The target is a bacterial acylphosphatase, a small enzyme that hydrolyses acyl phosphates. The nanobody is modelled against a site that combines a helical face, where a tryptophan lies among charged residues, with a neighbouring β-strand.

Target sequence: MPRSRFRVTGRVQGVGFRSWTGRTARALRLAGWVRNLPDGSVELEAEGPDERMDALREALWKGPMFARVTGVEEQALNEHALNMHSVDGQPSDVPGTRDGQNAPLQDFHIRF

Starting nanobody: QVQLVESGGGVVQPGRSLRLSCAASGFTSSILFMGWYRQAPGKQRELVARIFISTGDTNYADSVKGRFTISRDNSKNTMYLQMNSLKPEDTAVYYCAAYPRSRGRYARLHWGQGTQVTVSS

Predicted starting complex, target first:
């Protein structure tokens, strides 16, 4: 499952960016998290199929109404160790029991 | 190497038109969007117009809506900005920009060298 880390720059804090990102990612059925960084940027990680990840990229550049996005930098995270899981759908009995460094993200949430 | 080459800038009187062109080459992955930004002296670079390649969605700055049109050549990664009813406040260096998909590497916005547009009587 493709996973990437994003850093979004511009007027992106104090404008509802994190909440909007969470709603957008959930509507796209993407898992991950979003947080503010001390330098005024927003950092997020997202995981999902390529088409939905592309829709997220487009949305990040647009931003919510009062944001002004001046940059988006993306780094693809190393997920090739997951190619041994040709089938998803070996769920653990409880969330978090999977414990791999490559465990899929489960939901999308704001981090502080 | 990635290249974005602008053309079509110049000096024109208010009310006239210009058409900017941008040719993109050297991208090893598909382009998510192409766009035009501008920077007047002492000001921050700002988005003028953007087109998302796969969806065709466009965005325009409020100051240019109804006057400027972004379009793309059907055949290639070439983009145009038709600028009608030009005003002195449109005076700036105009930059072509492109954002590629990041399949397996970093993705960032790439810039052309810029082309000067001057609107003065």
């Amino acid at each position: 499952m493709p996973r990437s880390r994003f850093r979004v720059t511009g007027r992106v804090q104090g404008v509802g960016f994190r909440s909007w990102t969470g709603r957008t990612a959930r509507a796209l059925r993407l898992a991950g998290w979003v947080r503010n960084l001390p330098d005024g940027s927003v950092e997020l990680e997202a995981e999902g199929p390529d088409e939905r990840m592309d829709a997220l990229r487009e949305a990040l550049w647009k931003g919510p109404m009062f944001a002004r996005v001046t940059g988006v930098e993306e780094q693809a995270l190393n997920e090739h160790a997951l190619n041994m899981h040709s089938v998803d759908g070996q769920p653990s009995d409880v969330p978090g029991t999977r414990d791999g460094q490559n465990a899929p993200l489960q939901d999308f949430h704001i981090r502080f | 190497q990635v290249q974005l080459v602008e053309s079509g800038g110049g000096v024109v009187q208010p009310g006239r038109s210009l058409r900017l062109s941008c040719a993109a080459s050297g991208f090893t992955s598909s382009i998510l969007f192409m766009g035009w930004y501008r920077q007047a002296p002492g000001k921050q670079r700002e988005l003028v117009a953007r087109i998302f390649i796969s969806t065709g969605d466009t965005n325009y700055a409020d100051s240019v809506k109804g006057r400027f049109t972004i379009s793309r050549d059907n055949s290639k990664n070439t983009m145009y900005l038709q600028m009608n009813s030009l005003k002195p406040e449109d005076t700036a260096v105009y930059y072509c920009a492109a954002y590629p998909r990041s399949r397996g590497r970093y993705a960032r916005l790439h810039w052309g060298q810029g082309t000067q547009v001057t609107v003065s009587s």

All structures and outcomes are computed rather than measured, with each mutation's effect inferred from a prediction of the interface. Residues are numbered sequentially along each chain, not by an antibody scheme. Each step is compared with the parent sequence, the best design up to that point.

## Step 1: Leu32 to His

Leu32 in CDR1 rests against the target's Arg57. Changing it to His is expected to hurt, and the parent sequence stays. The histidine reaches both Asp54 and Arg57 of the target, while the binder's Arg101 stops packing against Asp54. A polar ring may suit this spot less well than a hydrocarbon side chain.

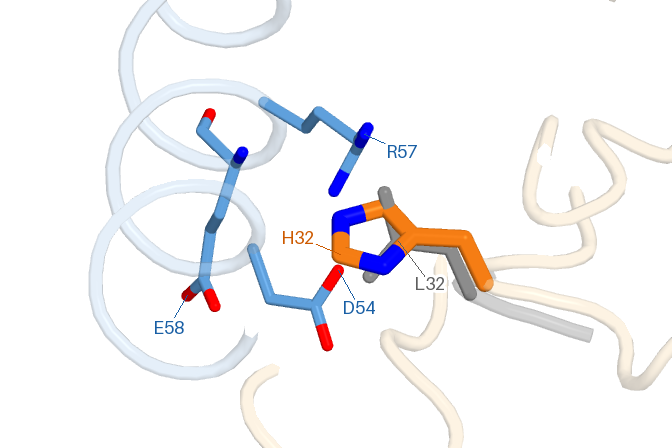
Leu32 to His, with the old side chain in gray, the new one in orange and target residues Asp54, Arg57 and Glu58 in blue. Each close-up shows one of several predicted models, with close polar atoms joined by dashes; some don't hold up in repeat predictions, and the text doesn't count them.

## Step 2: Arg101 to Tyr

Arg101 in CDR3 lies against the target's Asp54 and forms a salt bridge with it. Tyr is expected to hurt and is not kept. The nanobody adopts a different pose, with Tyr101 against the target's Glu58, which suggests that the charge pair helps to position the loop.

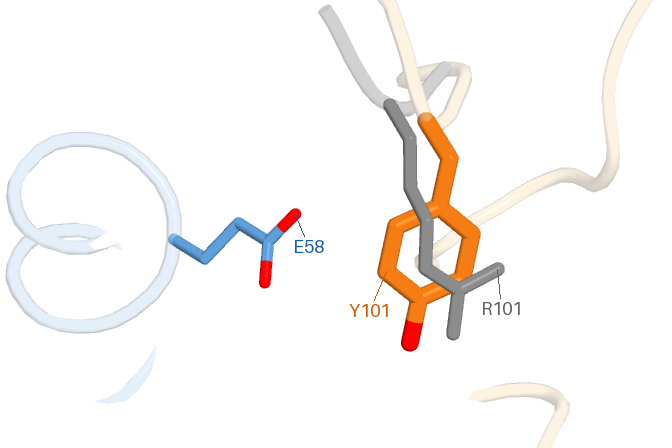
Arg101 to Tyr beside target Glu58, with the old binder overlaid on the new pose.

## Step 3: Phe33 to Met and Arg105 to Leu

Phe33 in CDR1 contacts the target's Trp61, while Arg105 in CDR3 only grazes target residues Glu74, Gln75 and Ala76. Together the mutations are expected to help, and both enter the parent sequence.

Met33 and Leu105 keep the contacts of their predecessors. Elsewhere in the binder, Arg50 gains a hydrogen bond to the Trp61 backbone and Phe52 now meets Trp61, although Arg101 loses its packing against the target's Asp54. A flexible methionine may let its neighbours settle around the tryptophan, but neither mutation can be credited alone.

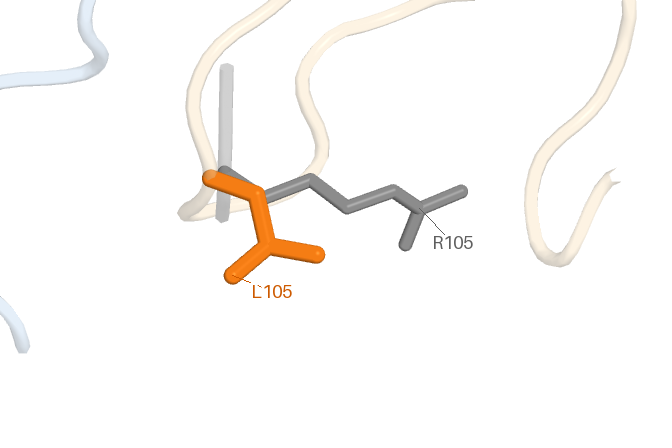
Arg105 to Leu, with no target residue near enough to be drawn.

## Step 4: Tyr106 to Asp

Tyr106 in CDR3 lies against the target's Glu73 and hydrogen-bonds to it. Asp is expected to hurt badly and is dropped. It finds no lasting partner, and new contacts from CDR1 and CDR2 do not compensate. The likely costs are the lost tyrosine contacts and a negative charge facing an acidic strand.

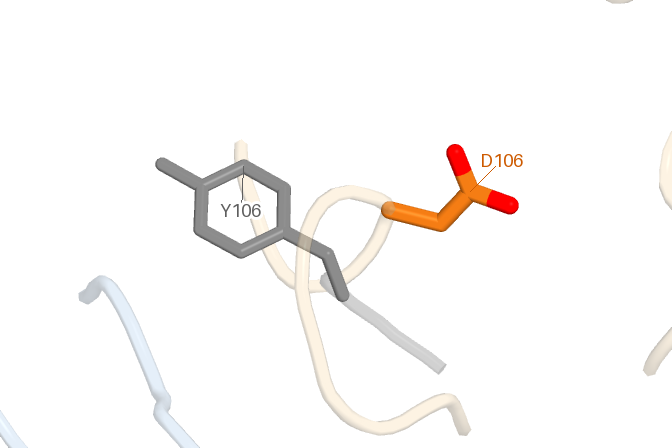
Tyr106 to Asp, with the old binder overlaid on the new pose and no target residue close enough to show.

## Step 5: Thr55 to Tyr and Arg108 to Tyr

Thr55 in CDR2 hydrogen-bonds to the target's Glu58, and Arg108 in CDR3 brushes the target's Val72 and Glu73. The pair is discarded because it is expected to hurt greatly. Tyr55 trades the hydrogen bond for packing against target Ala55 and Glu58, Tyr108 only skims Val72, and the binder's Arg50 loses its bond to the target backbone. Either ring could be disturbing the fit.

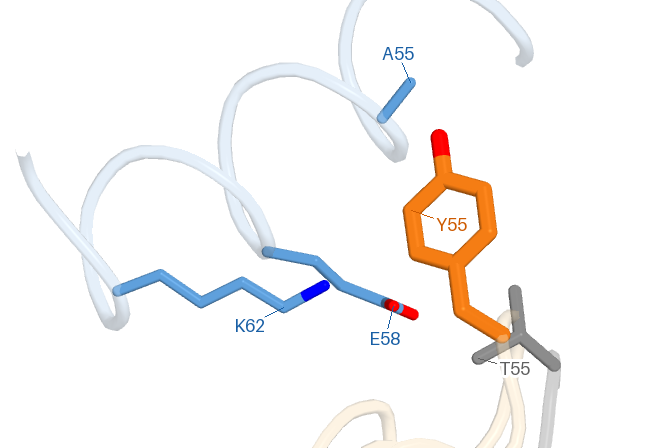
Thr55 to Tyr with target Ala55, Glu58 and Lys62.

## Step 6: Arg103 to Ser

Arg103 in CDR3 pairs with the target's Asp50 in the starting design but has no stable contact in the current parent sequence. Ser is expected to make little difference and is not adopted. It too lacks a steady partner, so this side chain probably contributes little here.

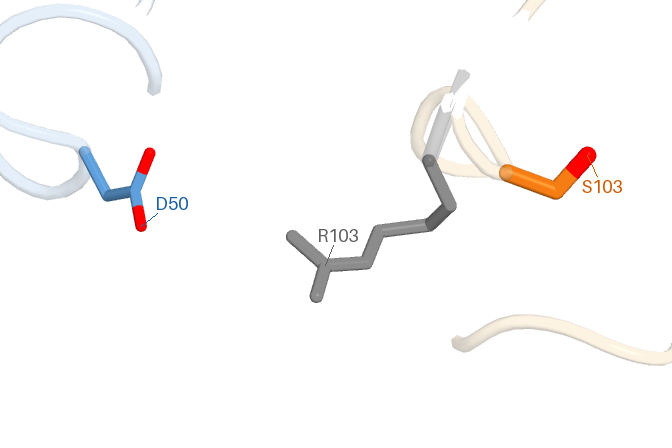
Arg103 to Ser with target Asp50.

## Step 7: Tyr106 to Phe and Leu109 to Val

In CDR3, Tyr106 engages the target's Glu73 and Leu109 leans on its Trp61. These conservative mutations are expected to hurt severely, and neither is kept. Both new residues touch the same partners, but Phe106 cannot hydrogen-bond to Glu73. The missing hydroxyl, the shorter reach of valine, or both may be responsible.

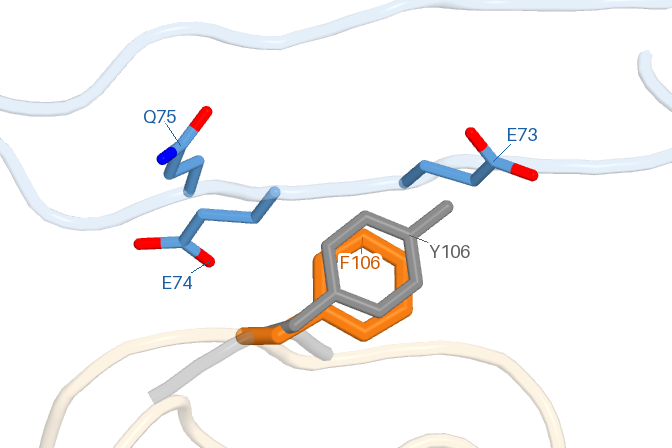
Tyr106 to Phe with target Glu73, Glu74 and Gln75.

## Step 8: Leu32 to Glu and Leu109 to Arg

Leu32 sits against the target's Arg57, and Leu109 against its Trp61. Placing charges at both positions is expected to hurt greatly, so the parent sequence stands. The variant has no reliable pose from which to read contacts. Loss of hydrophobic packing is a plausible cause, though the two effects cannot be separated.

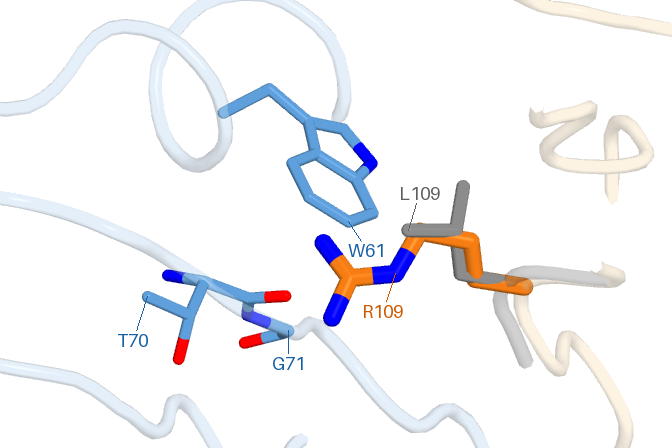
Leu109 to Arg, overlaid on the earlier design's pose, with target Trp61, Thr70 and Gly71.

## Step 9: Arg50 to Ala and Gly104 to Ser

Arg50 in CDR2 lies against the target's Trp61 and hydrogen-bonds to its backbone, while Gly104 in CDR3 just reaches the target's Ala76. The combination is expected to hurt badly and is rejected. The nanobody's placement becomes uncertain. Alanine cannot supply arginine's hydrogen bond, and serine may restrict the loop, so either could contribute.

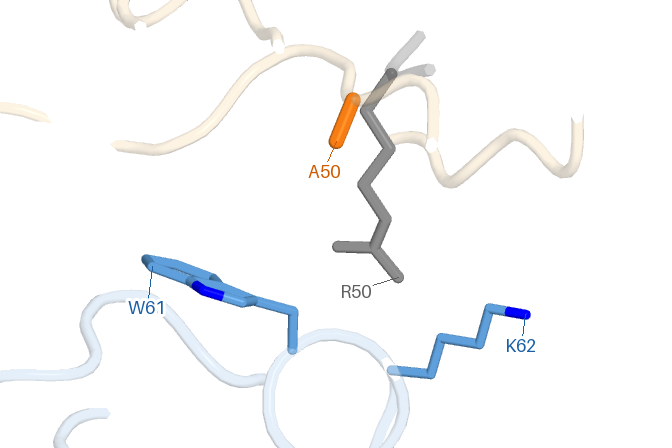
Arg50 to Ala with target Trp61 and Lys62.

## Step 10: Phe52 to Tyr

Phe52 in CDR2 nestles among the target's Glu58, Trp61 and Lys62. Tyr is expected to hurt severely, and Phe remains. No dependable pose emerges. Since the only addition is a hydroxyl, the ring may occupy a snug space that cannot accommodate a polar tip.

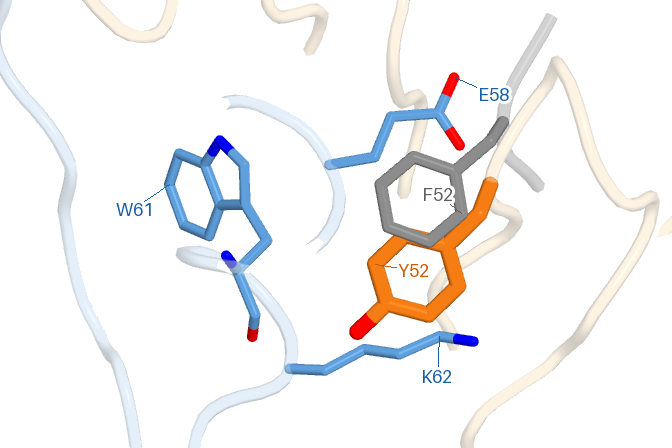
Phe52 to Tyr with target Glu58, Trp61 and Lys62.

## Step 11: Ala107 to His

Ala107 in CDR3 shares a backbone-to-backbone hydrogen bond with the target's Glu74. His is expected to hurt and is not carried forward. It keeps that bond and adds packing and another hydrogen bond to Glu74, but the pose shifts. The larger side chain may push the nanobody into a poorer overall fit despite the extra contacts.

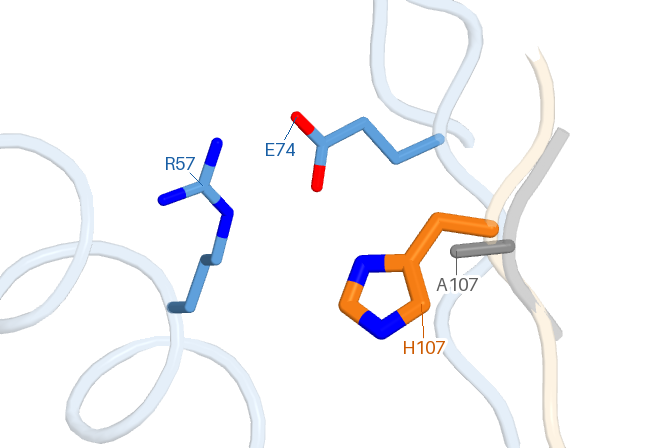
Ala107 to His with target Arg57 and Glu74.

## Step 12: Arg50 to Ser and Arg103 to Met

Arg50 holds the target's Trp61 through packing and a bond to its backbone, whereas Arg103 has no settled partner. Mutating both is expected to hurt greatly, leaving the parent sequence unchanged. Neither replacement makes a stable contact. Because position 103 tolerates Ser in step 6, losing Arg50 is the likelier cause, consistent with step 9.

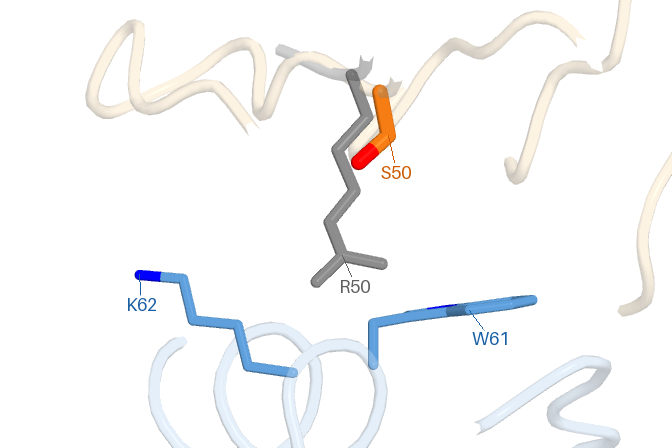
Arg50 to Ser with target Trp61 and Lys62.

## Step 13: Asp57 to Pro

The binder's Asp57, in CDR2, forms a salt bridge with the target's Lys62 but also sits near its negatively charged Glu58. Pro is expected neither to help nor to hurt, and Asp stays. Proline makes no persistent contact, so removing an attraction and a repulsion together may roughly cancel out.

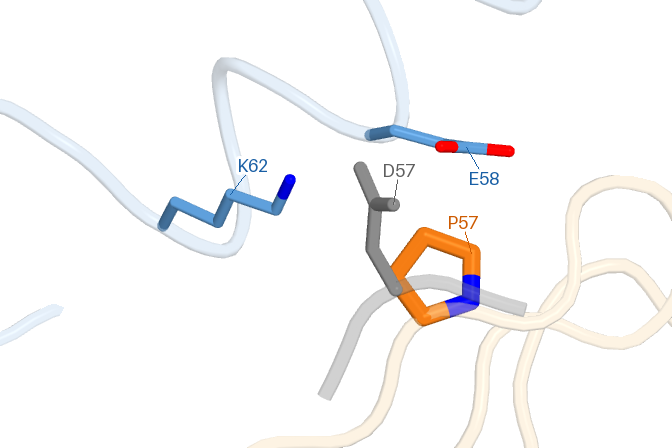
Asp57 to Pro with target Glu58 and Lys62.

## Step 14: Leu32 to Glu

Leu32, which contacts the target's Arg57, now changes to Glu alone. This is expected to hurt badly and is dropped. Although a salt bridge with Arg57 looks possible, no trustworthy pose results. Taken with the His variant, this suggests a preference for nonpolar packing, and the target's nearby Asp54 and Glu58 may also repel glutamate.

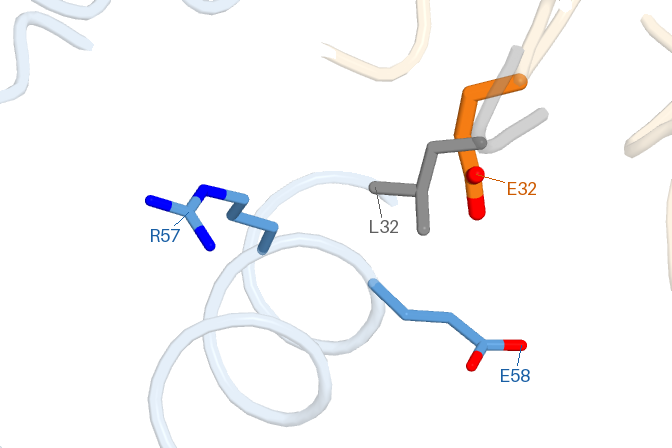
Leu32 to Glu with target Arg57 and Glu58.

## Step 15: Thr55 to Arg

Thr55 makes a hydrogen bond to the target's Glu58. Little change is expected from Arg, and the parent sequence retains Thr. Arg55 forms a salt bridge with the same glutamate, apparently exchanging one polar interaction for another of similar value.

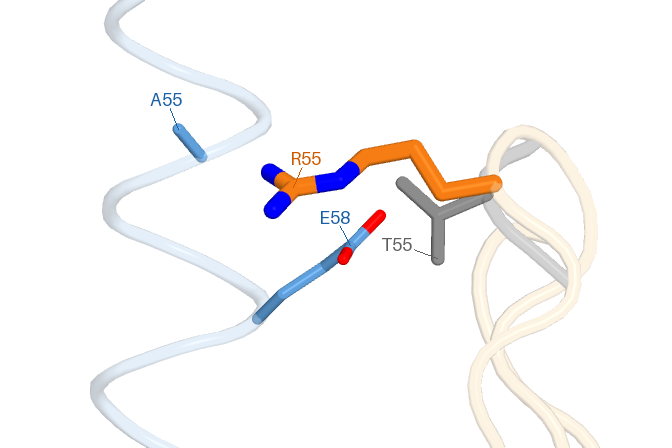
Thr55 to Arg with target Ala55 and Glu58.

## Step 16: Leu105 to Gly

Leu105, introduced in step 3, makes only glancing contact with the target's Glu74, Gln75 and Ala76. Gly is expected to help and joins the parent sequence. Its backbone hydrogen-bonds to that of Ala76, and the binder's Arg101 regains its packing against the target's Asp54. Glycine probably lets the loop approach the strand in a way that neither Arg nor Leu allows.

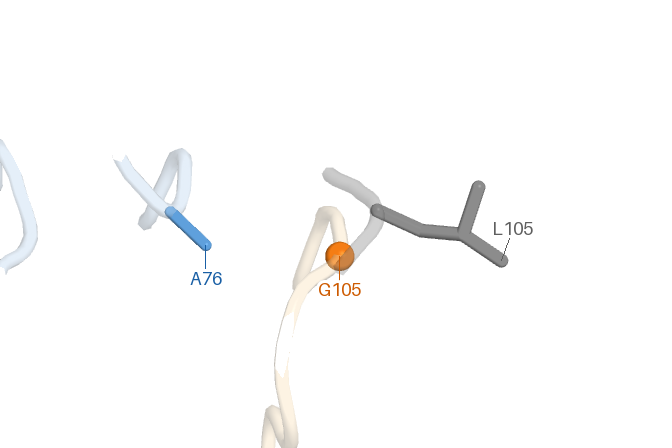
Leu105 to Gly with target Ala76.

## The resulting design

The best design carries Phe33 to Met and Arg105 to Gly, the latter reached by way of Leu. Its interface is modelled with confidence and is predicted to be far better than the starting one.

Final nanobody: QVQLVESGGGVVQPGRSLRLSCAASGFTSSILMMGWYRQAPGKQRELVARIFISTGDTNYADSVKGRFTISRDNSKNTMYLQMNSLKPEDTAVYYCAAYPRSRGGYARLHWGQGTQVTVSS

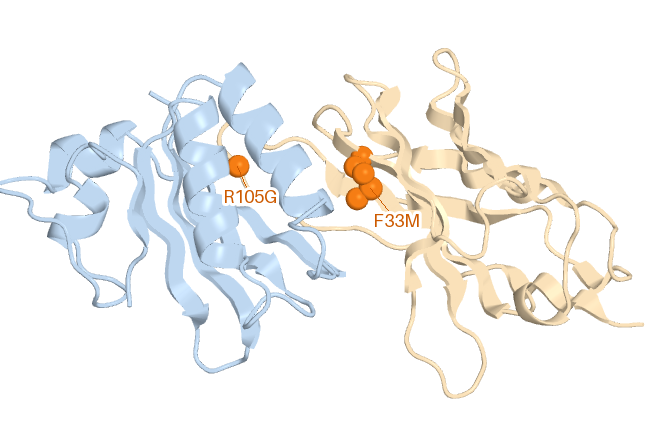
The final complex, with the target in pale blue, the binder in pale orange and side chains that differ from the start as orange spheres.

## What the predictions favor

On the helical face, the predictions favor a binder that surrounds the target's Trp61 with hydrophobic and aromatic side chains, here Met33, Phe52, Tyr99 and Leu109, while Arg50 bonds to the tryptophan's backbone. Alongside, they favor nonpolar Leu32 against target Arg57 and positive Arg101 against target Asp54.

Along the strand, they favor small CDR3 residues that pair through the backbone, Gly105 with target Ala76 and Ala107 with target Glu74, and between them Tyr106 on target Glu73. Binder positions 57 and 103 appear more tolerant, and position 55 accepts either Thr or Arg as a partner for target Glu58.

The binder mutations to avoid are His or Glu at 32, a hydroxyl on the ring at 52, Tyr at 101, an acid at 106 and a bulky residue such as His at 107. Replacing Arg50 or Leu109 also looks unfavorable, although that evidence comes only from paired mutations.